# Side-chain substitutions in a minibinder against an Endozoicomonas nucleotidyltransferase

The target was a nucleotidyltransferase domain-containing protein from an unclassified Endozoicomonas, and the sequence used may represent a single domain. Its site comprised one face of a helix, a neighboring strand and nearby loops. All structures and binding outcomes here were computed, not measured.

Target sequence: MFGPPEATLQQIIACLSAFTEISQAAIFGSRAIGTYRAGSDVDIVIWLTTDNPHTVARIAAALDELPTAYLFDLVDYGTITHEPLKAHIDDKAKPLILER

Starting 85-residue binder: QSYEEMMREIKLRAKAIQKLFVKLYDLVSDSEEMKAIIQQAIAELQKQNPDFNIVVRLVNQLIAKSGGSSQEAKETIAEILKIAQ

Computed backbone of the complex, before any changes:
């Protein structure tokens, strides 16, 4: 099974959809490629209209308030400097369809 | 103490400090200088392996500039320092 449970996925989508600063979002890491273990963190990448560490921190705080057992690892695509991570995201990340 | 458990503790610590910086940013909204320092600290905490010594140095800069700040801002800075050390 890939990704978090459907109910958790919908909570993530609803949370991220409230932020107009987000142009795209996706799940990446072990949950995107099927190598995750039960209880693994949920790795989320976002594309912001303007990169801003404070905005990333606000979104991360909102995700952390979700009533789930999961921890979220939030990454701003526009500030990634680690090329293998960027390539993984470009090739394997699973898009989240945000509500507009 | 396993490696995975240690890394999770580091992540939770960084998340706790980040939430306090989000609060602090709003409390010092009239100081572009303090906001810039807070942005640098948040950026460090968002690294895969944040250096908490860098965060402490940035907090010390905030303390030095906090003379005109509200009591709530000063208390928030003190709480961040306590967690980051």

The binder initially engaged the site through two helices. Charged residues on helix 1 paired with target R37, D41, D64 and E65, while helix 2 covered target N52, P53, H54, V56 and A57. Each new design was built from and compared with the incumbent, the best design up to that point. Substitutions always refer to the binder.

## 1. Q39S

The Q39S substitution was predicted to impair binding severely. On helix 2, glutamine had hydrogen bonded to target N52 and the H54 backbone while resting against H54. The variant could not be placed reliably on the target. Serine is also polar, but was probably too short to span the gap.

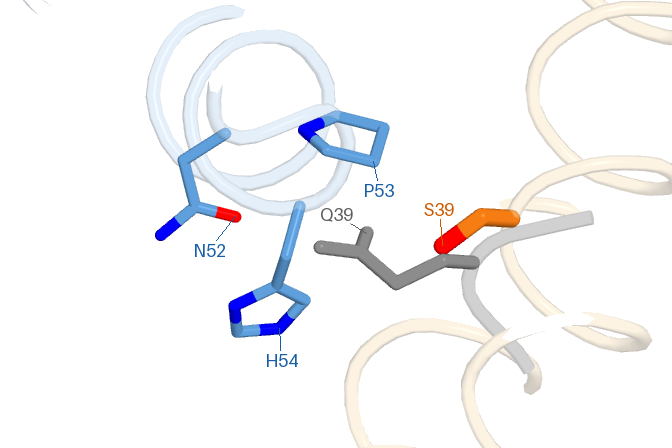
Q39S near target N52, P53 and H54, with the old side chain gray, the new one orange and target residues blue. In every panel, a dashed line is a polar contact in that particular model; the text goes by what most predictions agree on, which may be fewer bonds.

## 2. Y25M+A43D

With Y25M+A43D, computed binding fell sharply. Y25 on helix 1 had lain against target H54, and A43 on helix 2 against target P53. No dependable arrangement of the complex emerged. Losing an aromatic ring or placing a charge beside proline could each have been costly, but their effects were not separated.

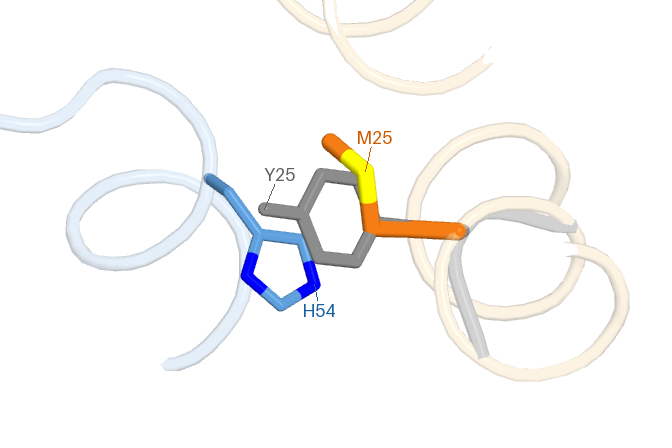
Y25M beside target H54, with the variant overlaid on the earlier design's pose.

## 3. Q46L

Q46L scored far above the starting design in predicted binding. On helix 2, glutamine had touched target P53 and V56 and hydrogen bonded to the P53 backbone. Leucine gave up that bond but kept the packing, suggesting that this nonpolar patch preferred a hydrocarbon partner. Elsewhere, binder Q18 met target A57, and binder R8 lost its salt bridge to target D41. This design became the incumbent.

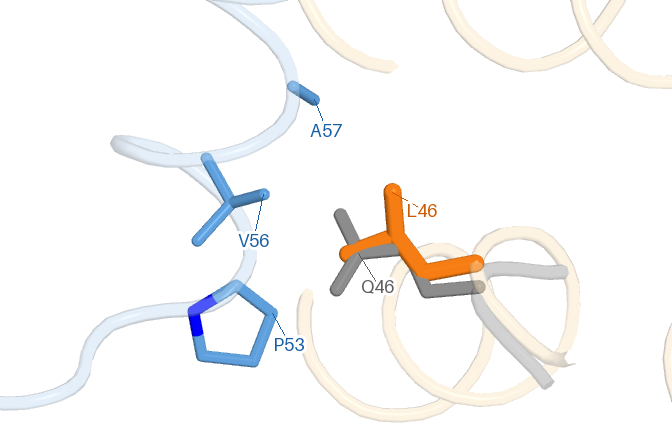
Q46L with target P53, V56 and A57.

## 4. I42A

I42A made the binder much less likely to bind, by the model. The isoleucine on helix 2 had nestled against target P53, H54 and A57, and the variant's position was uncertain. In this sequence, a methyl group apparently could not replace that nonpolar support.

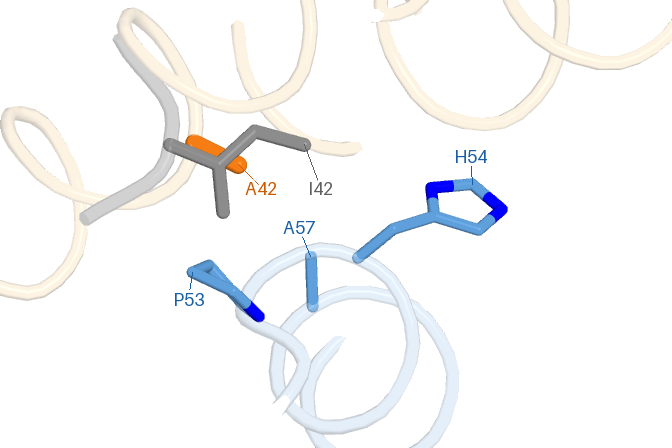
I42A with target P53, H54 and A57.

## 5. K11E+A43L

Computed binding went down steeply with K11E+A43L. K11 on helix 1 had formed salt bridges with target D41 and D73. Glutamate instead paired with target R37 and touched G39, but sat close to the like charge of D73. Leucine at 43 still contacted target P53. The binder shifted, and its Q39 lost hold of target H54, although its R8 regained target D41. Charge repulsion was a plausible cause, but the bulkier leucine could also have contributed.

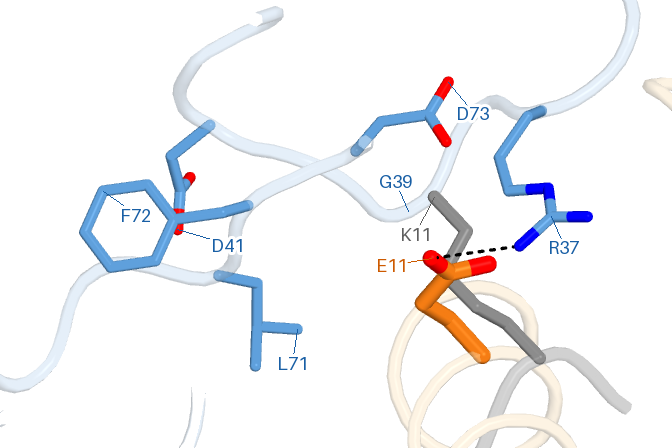
K11E with target R37, G39, D41, L71, F72 and D73.

## 6. L46I

L46I was predicted to impair binding greatly. Leucine had covered target P53 and V56, whereas its isomer yielded no trustworthy complex. Isoleucine branches closer to the backbone, so shape probably mattered here as well as hydrophobicity.

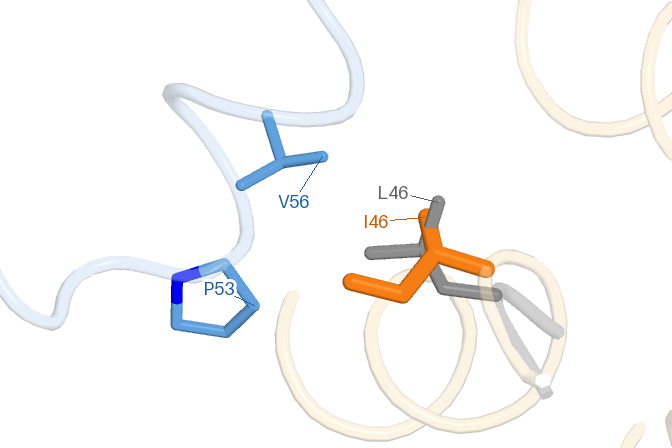
L46I beside target P53 and V56.

## 7. R8Y+L12A

The R8Y+L12A design scored well below the incumbent in modelled binding. On helix 1, R8 had leaned on target L71, which L12 only grazed. The variant had no reliable placement. Either a rigid ring at 8 or a smaller side chain at 12 might have disturbed the fit around this strand residue.

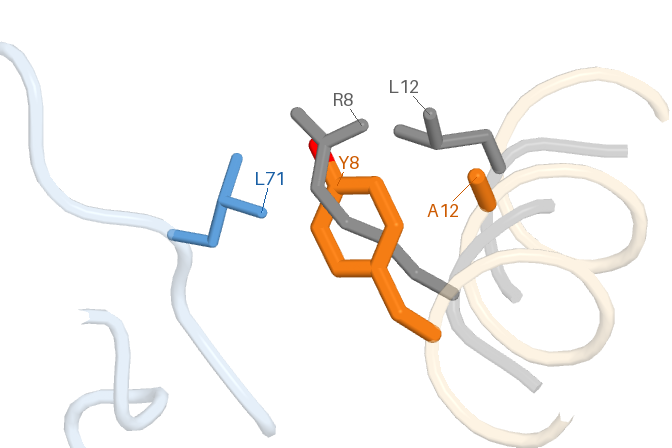
R8Y+L12A near target L71.

## 8. Q18N

Q18N left computed binding essentially unchanged. Glutamine on helix 1 had rested against target A57, and the shorter asparagine only brushed it. That contact seemed to contribute little in this setting, and the incumbent was retained.

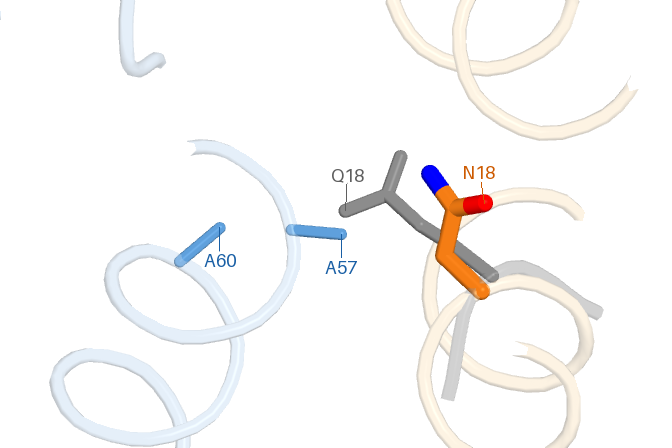
Q18N near target A57 and A60.

## 9. K11N

By the model, K11N was far less likely to bind. The lysine's salt bridges to target D41 and D73 gave way to a marginal contact with D73. Binder R8 picked up target D41 but did not make good the loss. This lone substitution suggested that the acidic pair needed a long, positive side chain at 11, and that even a neutral replacement was costly.

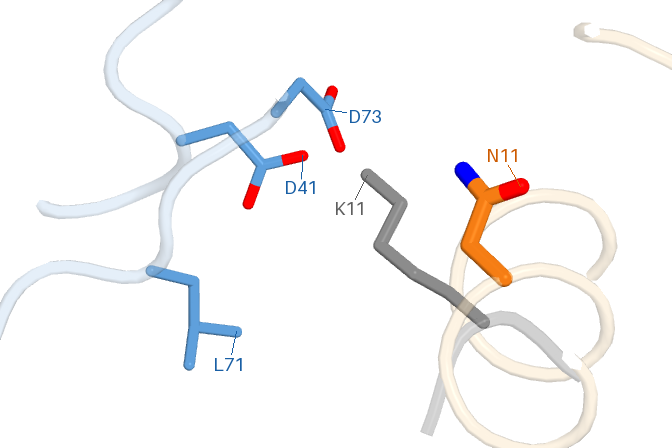
K11N with target D41, L71 and D73.

## 10. K11D+K19M

Predicted binding dropped heavily with K11D+K19M. K11 had paired with target D41 and D73, while K19, farther along helix 1, had paired with target E65 and touched A61. The complex could not be modelled with confidence. Aspartate facing other aspartates was probably unfavorable, and methionine cannot form a salt bridge, but the share due to each was unknown.

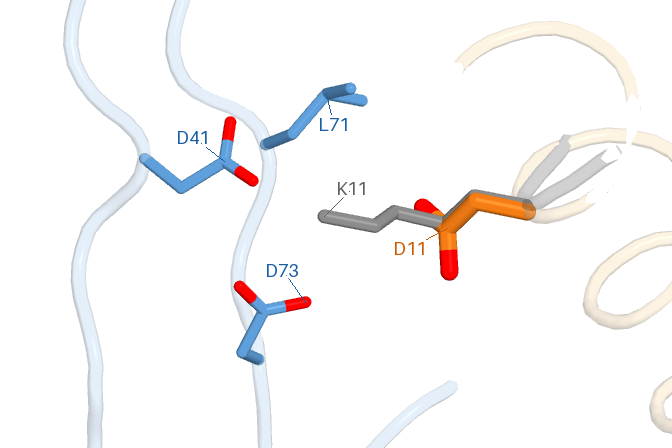
K11D near target D41, L71 and D73, with the variant overlaid on the earlier design's pose.

## 11. R8W

R8W brought a large fall in computed binding. Tryptophan lay against target L71 just as arginine had, and binder K19 gained contact with target D64, so the contacts did not explain the result. Losing a positive charge near an acidic surface was one possibility.

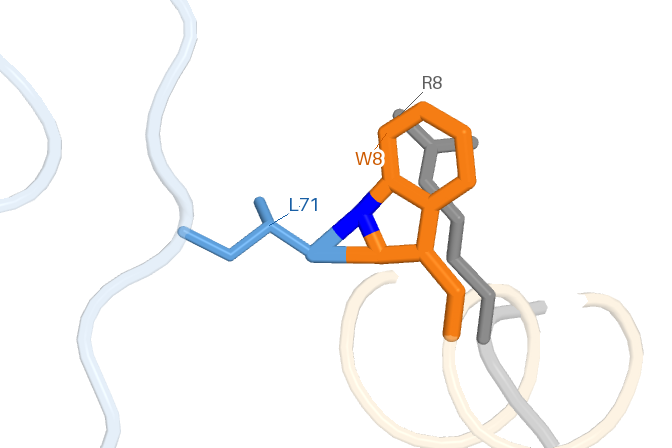
R8W beside target L71.

## 12. L46K

The L46K design scored far below the incumbent in predicted binding. Leucine's fit against target P53 and V56 was replaced by an uncertain placement of the whole binder. This nonpolar patch probably offered nothing to compensate for stripping water from a charged amine.

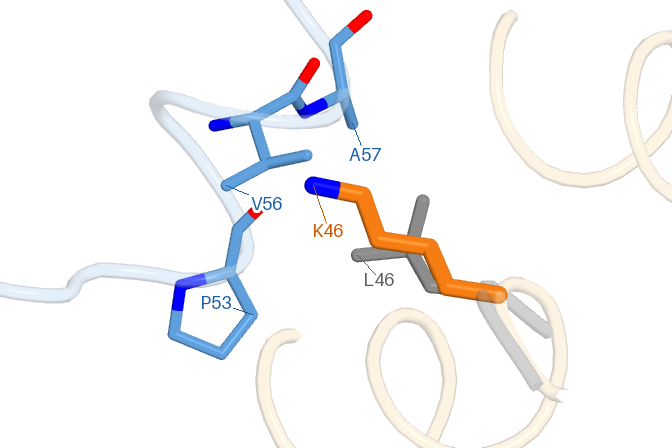
L46K near target P53, V56 and A57, with the variant overlaid on the earlier design's pose.

## 13. R8D+L12Y

R8D+L12Y was predicted to impair binding substantially. R8 had contacted target L71, with L12 at its fringe, and the variant found no convincing position. Aspartate may have been repelled by nearby target acids, or tyrosine may have crowded the strand.

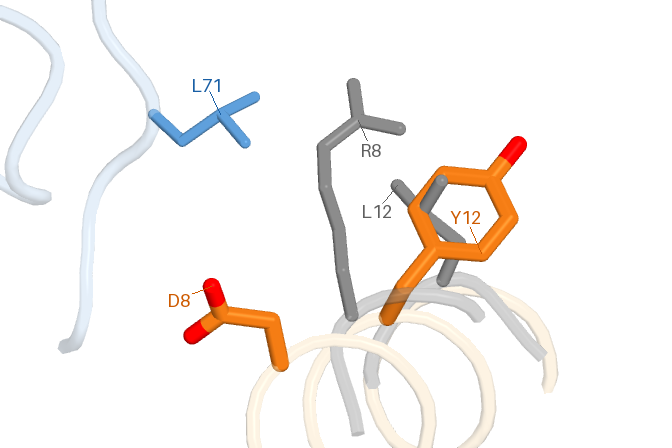
R8D+L12Y near target L71.

## 14. I42F

With I42F, computed binding went down. Phenylalanine touched target P53, H54 and A57, the same partners as isoleucine. The extra bulk thus reached nothing new, and the ring may have fitted the space less comfortably.

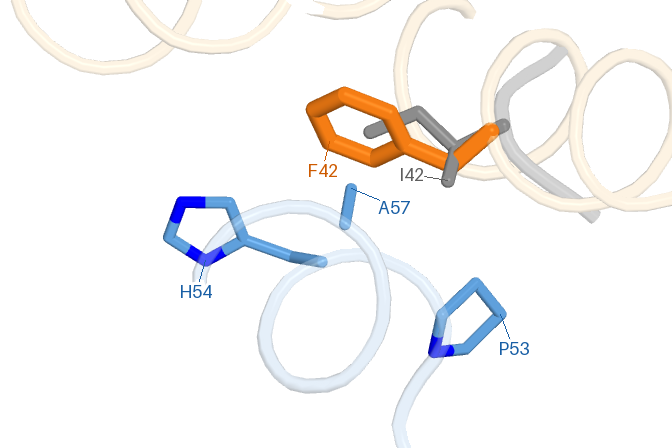
I42F with target P53, H54 and A57.

## 15. Q18N+Q39E

Q18N+Q39E was predicted to improve binding. Asparagine kept glutamine's contact with target A57 and added a hydrogen bond to its backbone. At 39, glutamate only skimmed target N52 and P53, giving up glutamine's hydrogen bonds to N52 and the H54 backbone. Binder L46 also lost contact with target P53.

Since Q18N alone had been neutral, the gain presumably came from Q39E or from the combination, though the thinner contacts at 39 did not explain it. Both substitutions were carried into the new incumbent.

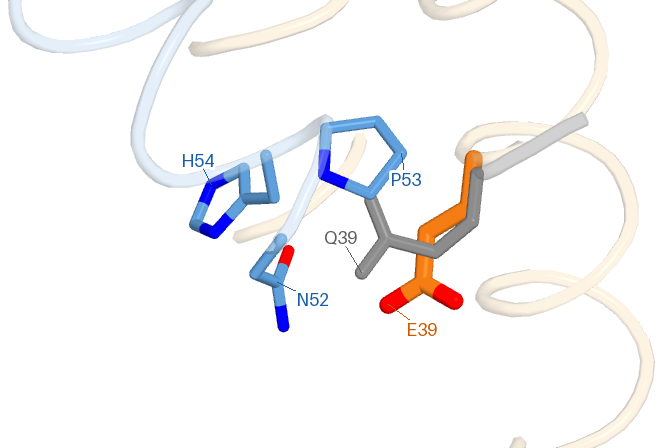
Q39E with target N52, P53 and H54.

## 16. I42A

Applied to this incumbent, I42A made binding more likely, by the model. Alanine kept only target P53 from isoleucine's contacts with P53, H54 and A57. However, binder V22 now reached target H54, and binder E39 settled against target N52 and hydrogen bonded to it. The smaller side chain may have let its neighbors approach more closely.

The same substitution had been very damaging in design 4, before Q18N+Q39E, so its predicted effect depended on the surrounding sequence. This design became the incumbent.

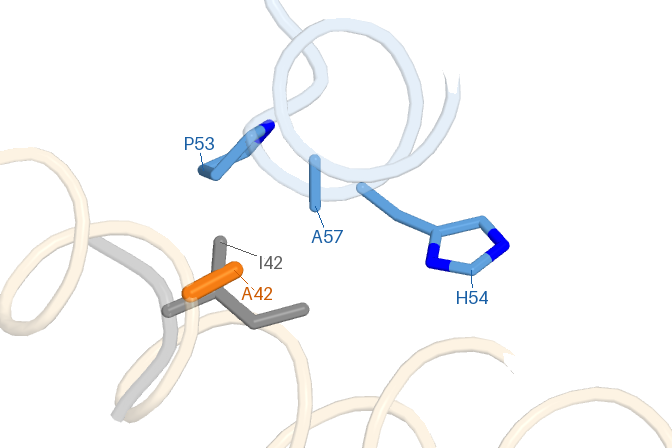
I42A with target P53, H54 and A57.

## 17. A42F

A42F scored below the incumbent in computed binding. Phenylalanine extended alanine's contact with target P53 to H54 and A57. In exchange, binder N18 no longer rested against target A57, binder V22 left target H54, and binder E39 lost its hydrogen bond to target N52. The ring appeared to gain its own contacts at its neighbors' expense.

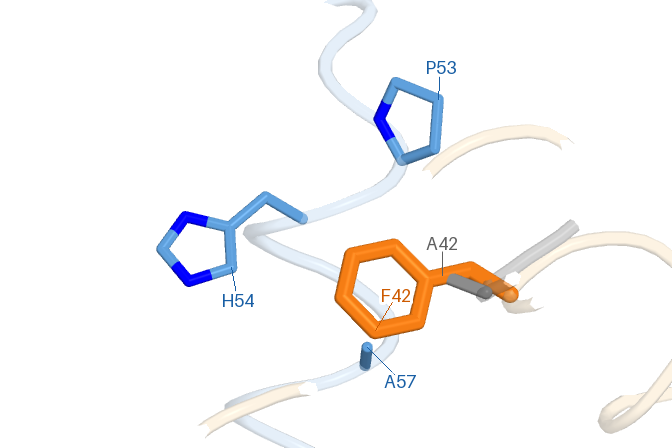
A42F with target P53, H54 and A57.

## 18. N18D

Computed binding declined drastically with N18D. Asparagine had touched target A57 and hydrogen bonded to its backbone, while the variant could not be positioned with any certainty. Aspartate is similar in size but cannot donate a hydrogen bond to a backbone carbonyl, and its charge was probably unwelcome on this acidic helix.

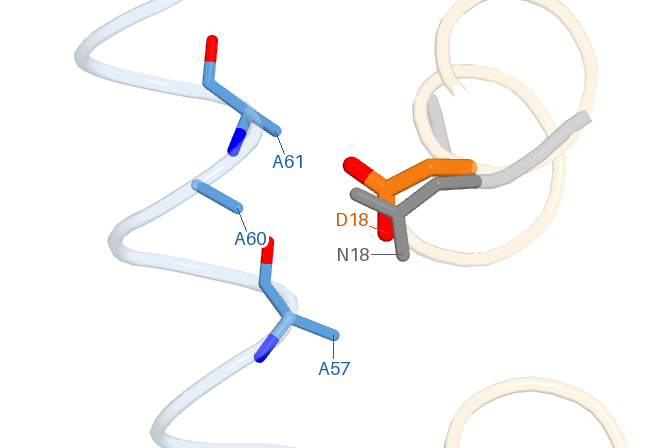
N18D near target A57, A60 and A61, with the variant overlaid on the earlier design's pose.

## The best design and the target's preferences

Design 16 was the best overall, carrying Q18N+Q39E+I42A+Q46L. Its interface was modelled with confidence, and it scored far above the start in predicted binding.

Final binder sequence: QSYEEMMREIKLRAKAINKLFVKLYDLVSDSEEMKAIIEQAAAELLKQNPDFNIVVRLVNQLIAKSGGSSQEAKETIAEILKIAQ

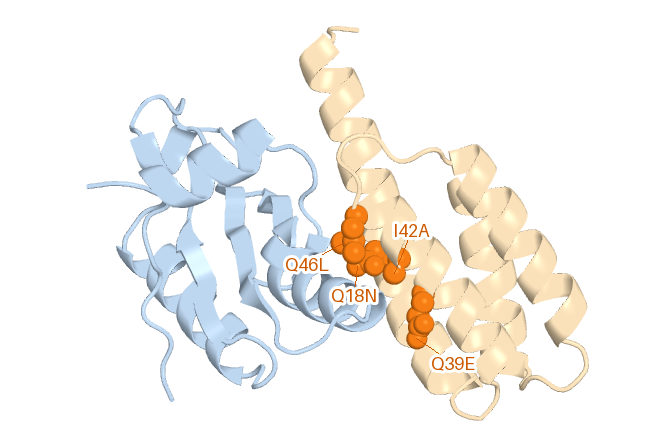
The final complex, with the target pale blue, the binder pale orange and side chains that differ from the start as orange spheres.

Along helix 1, the predictions favored positive side chains facing the target's acids, most clearly K11 opposite D41 and D73. They also favored arginine over tryptophan at 8, beside target L71, and a neutral amide at 18, beside target A57. Binder E4, K15 and K19 paired with target R37, D64 and E65, respectively, and binder L12, V22 and Y25 supplied packing, but none of these was varied alone.

Along helix 2, the predictions favored leucine at 46 against target V56 and a long polar side chain at 39 reaching target N52. Alanine remained at 43, beside target P53. Position 42 preferred isoleucine with Q18 and Q39, but alanine once N18 and E39 were present. The choices to avoid, by the model, were loss of the positive charge at 11, aspartate at 18, serine at 39, phenylalanine at 42, and isoleucine or lysine at 46.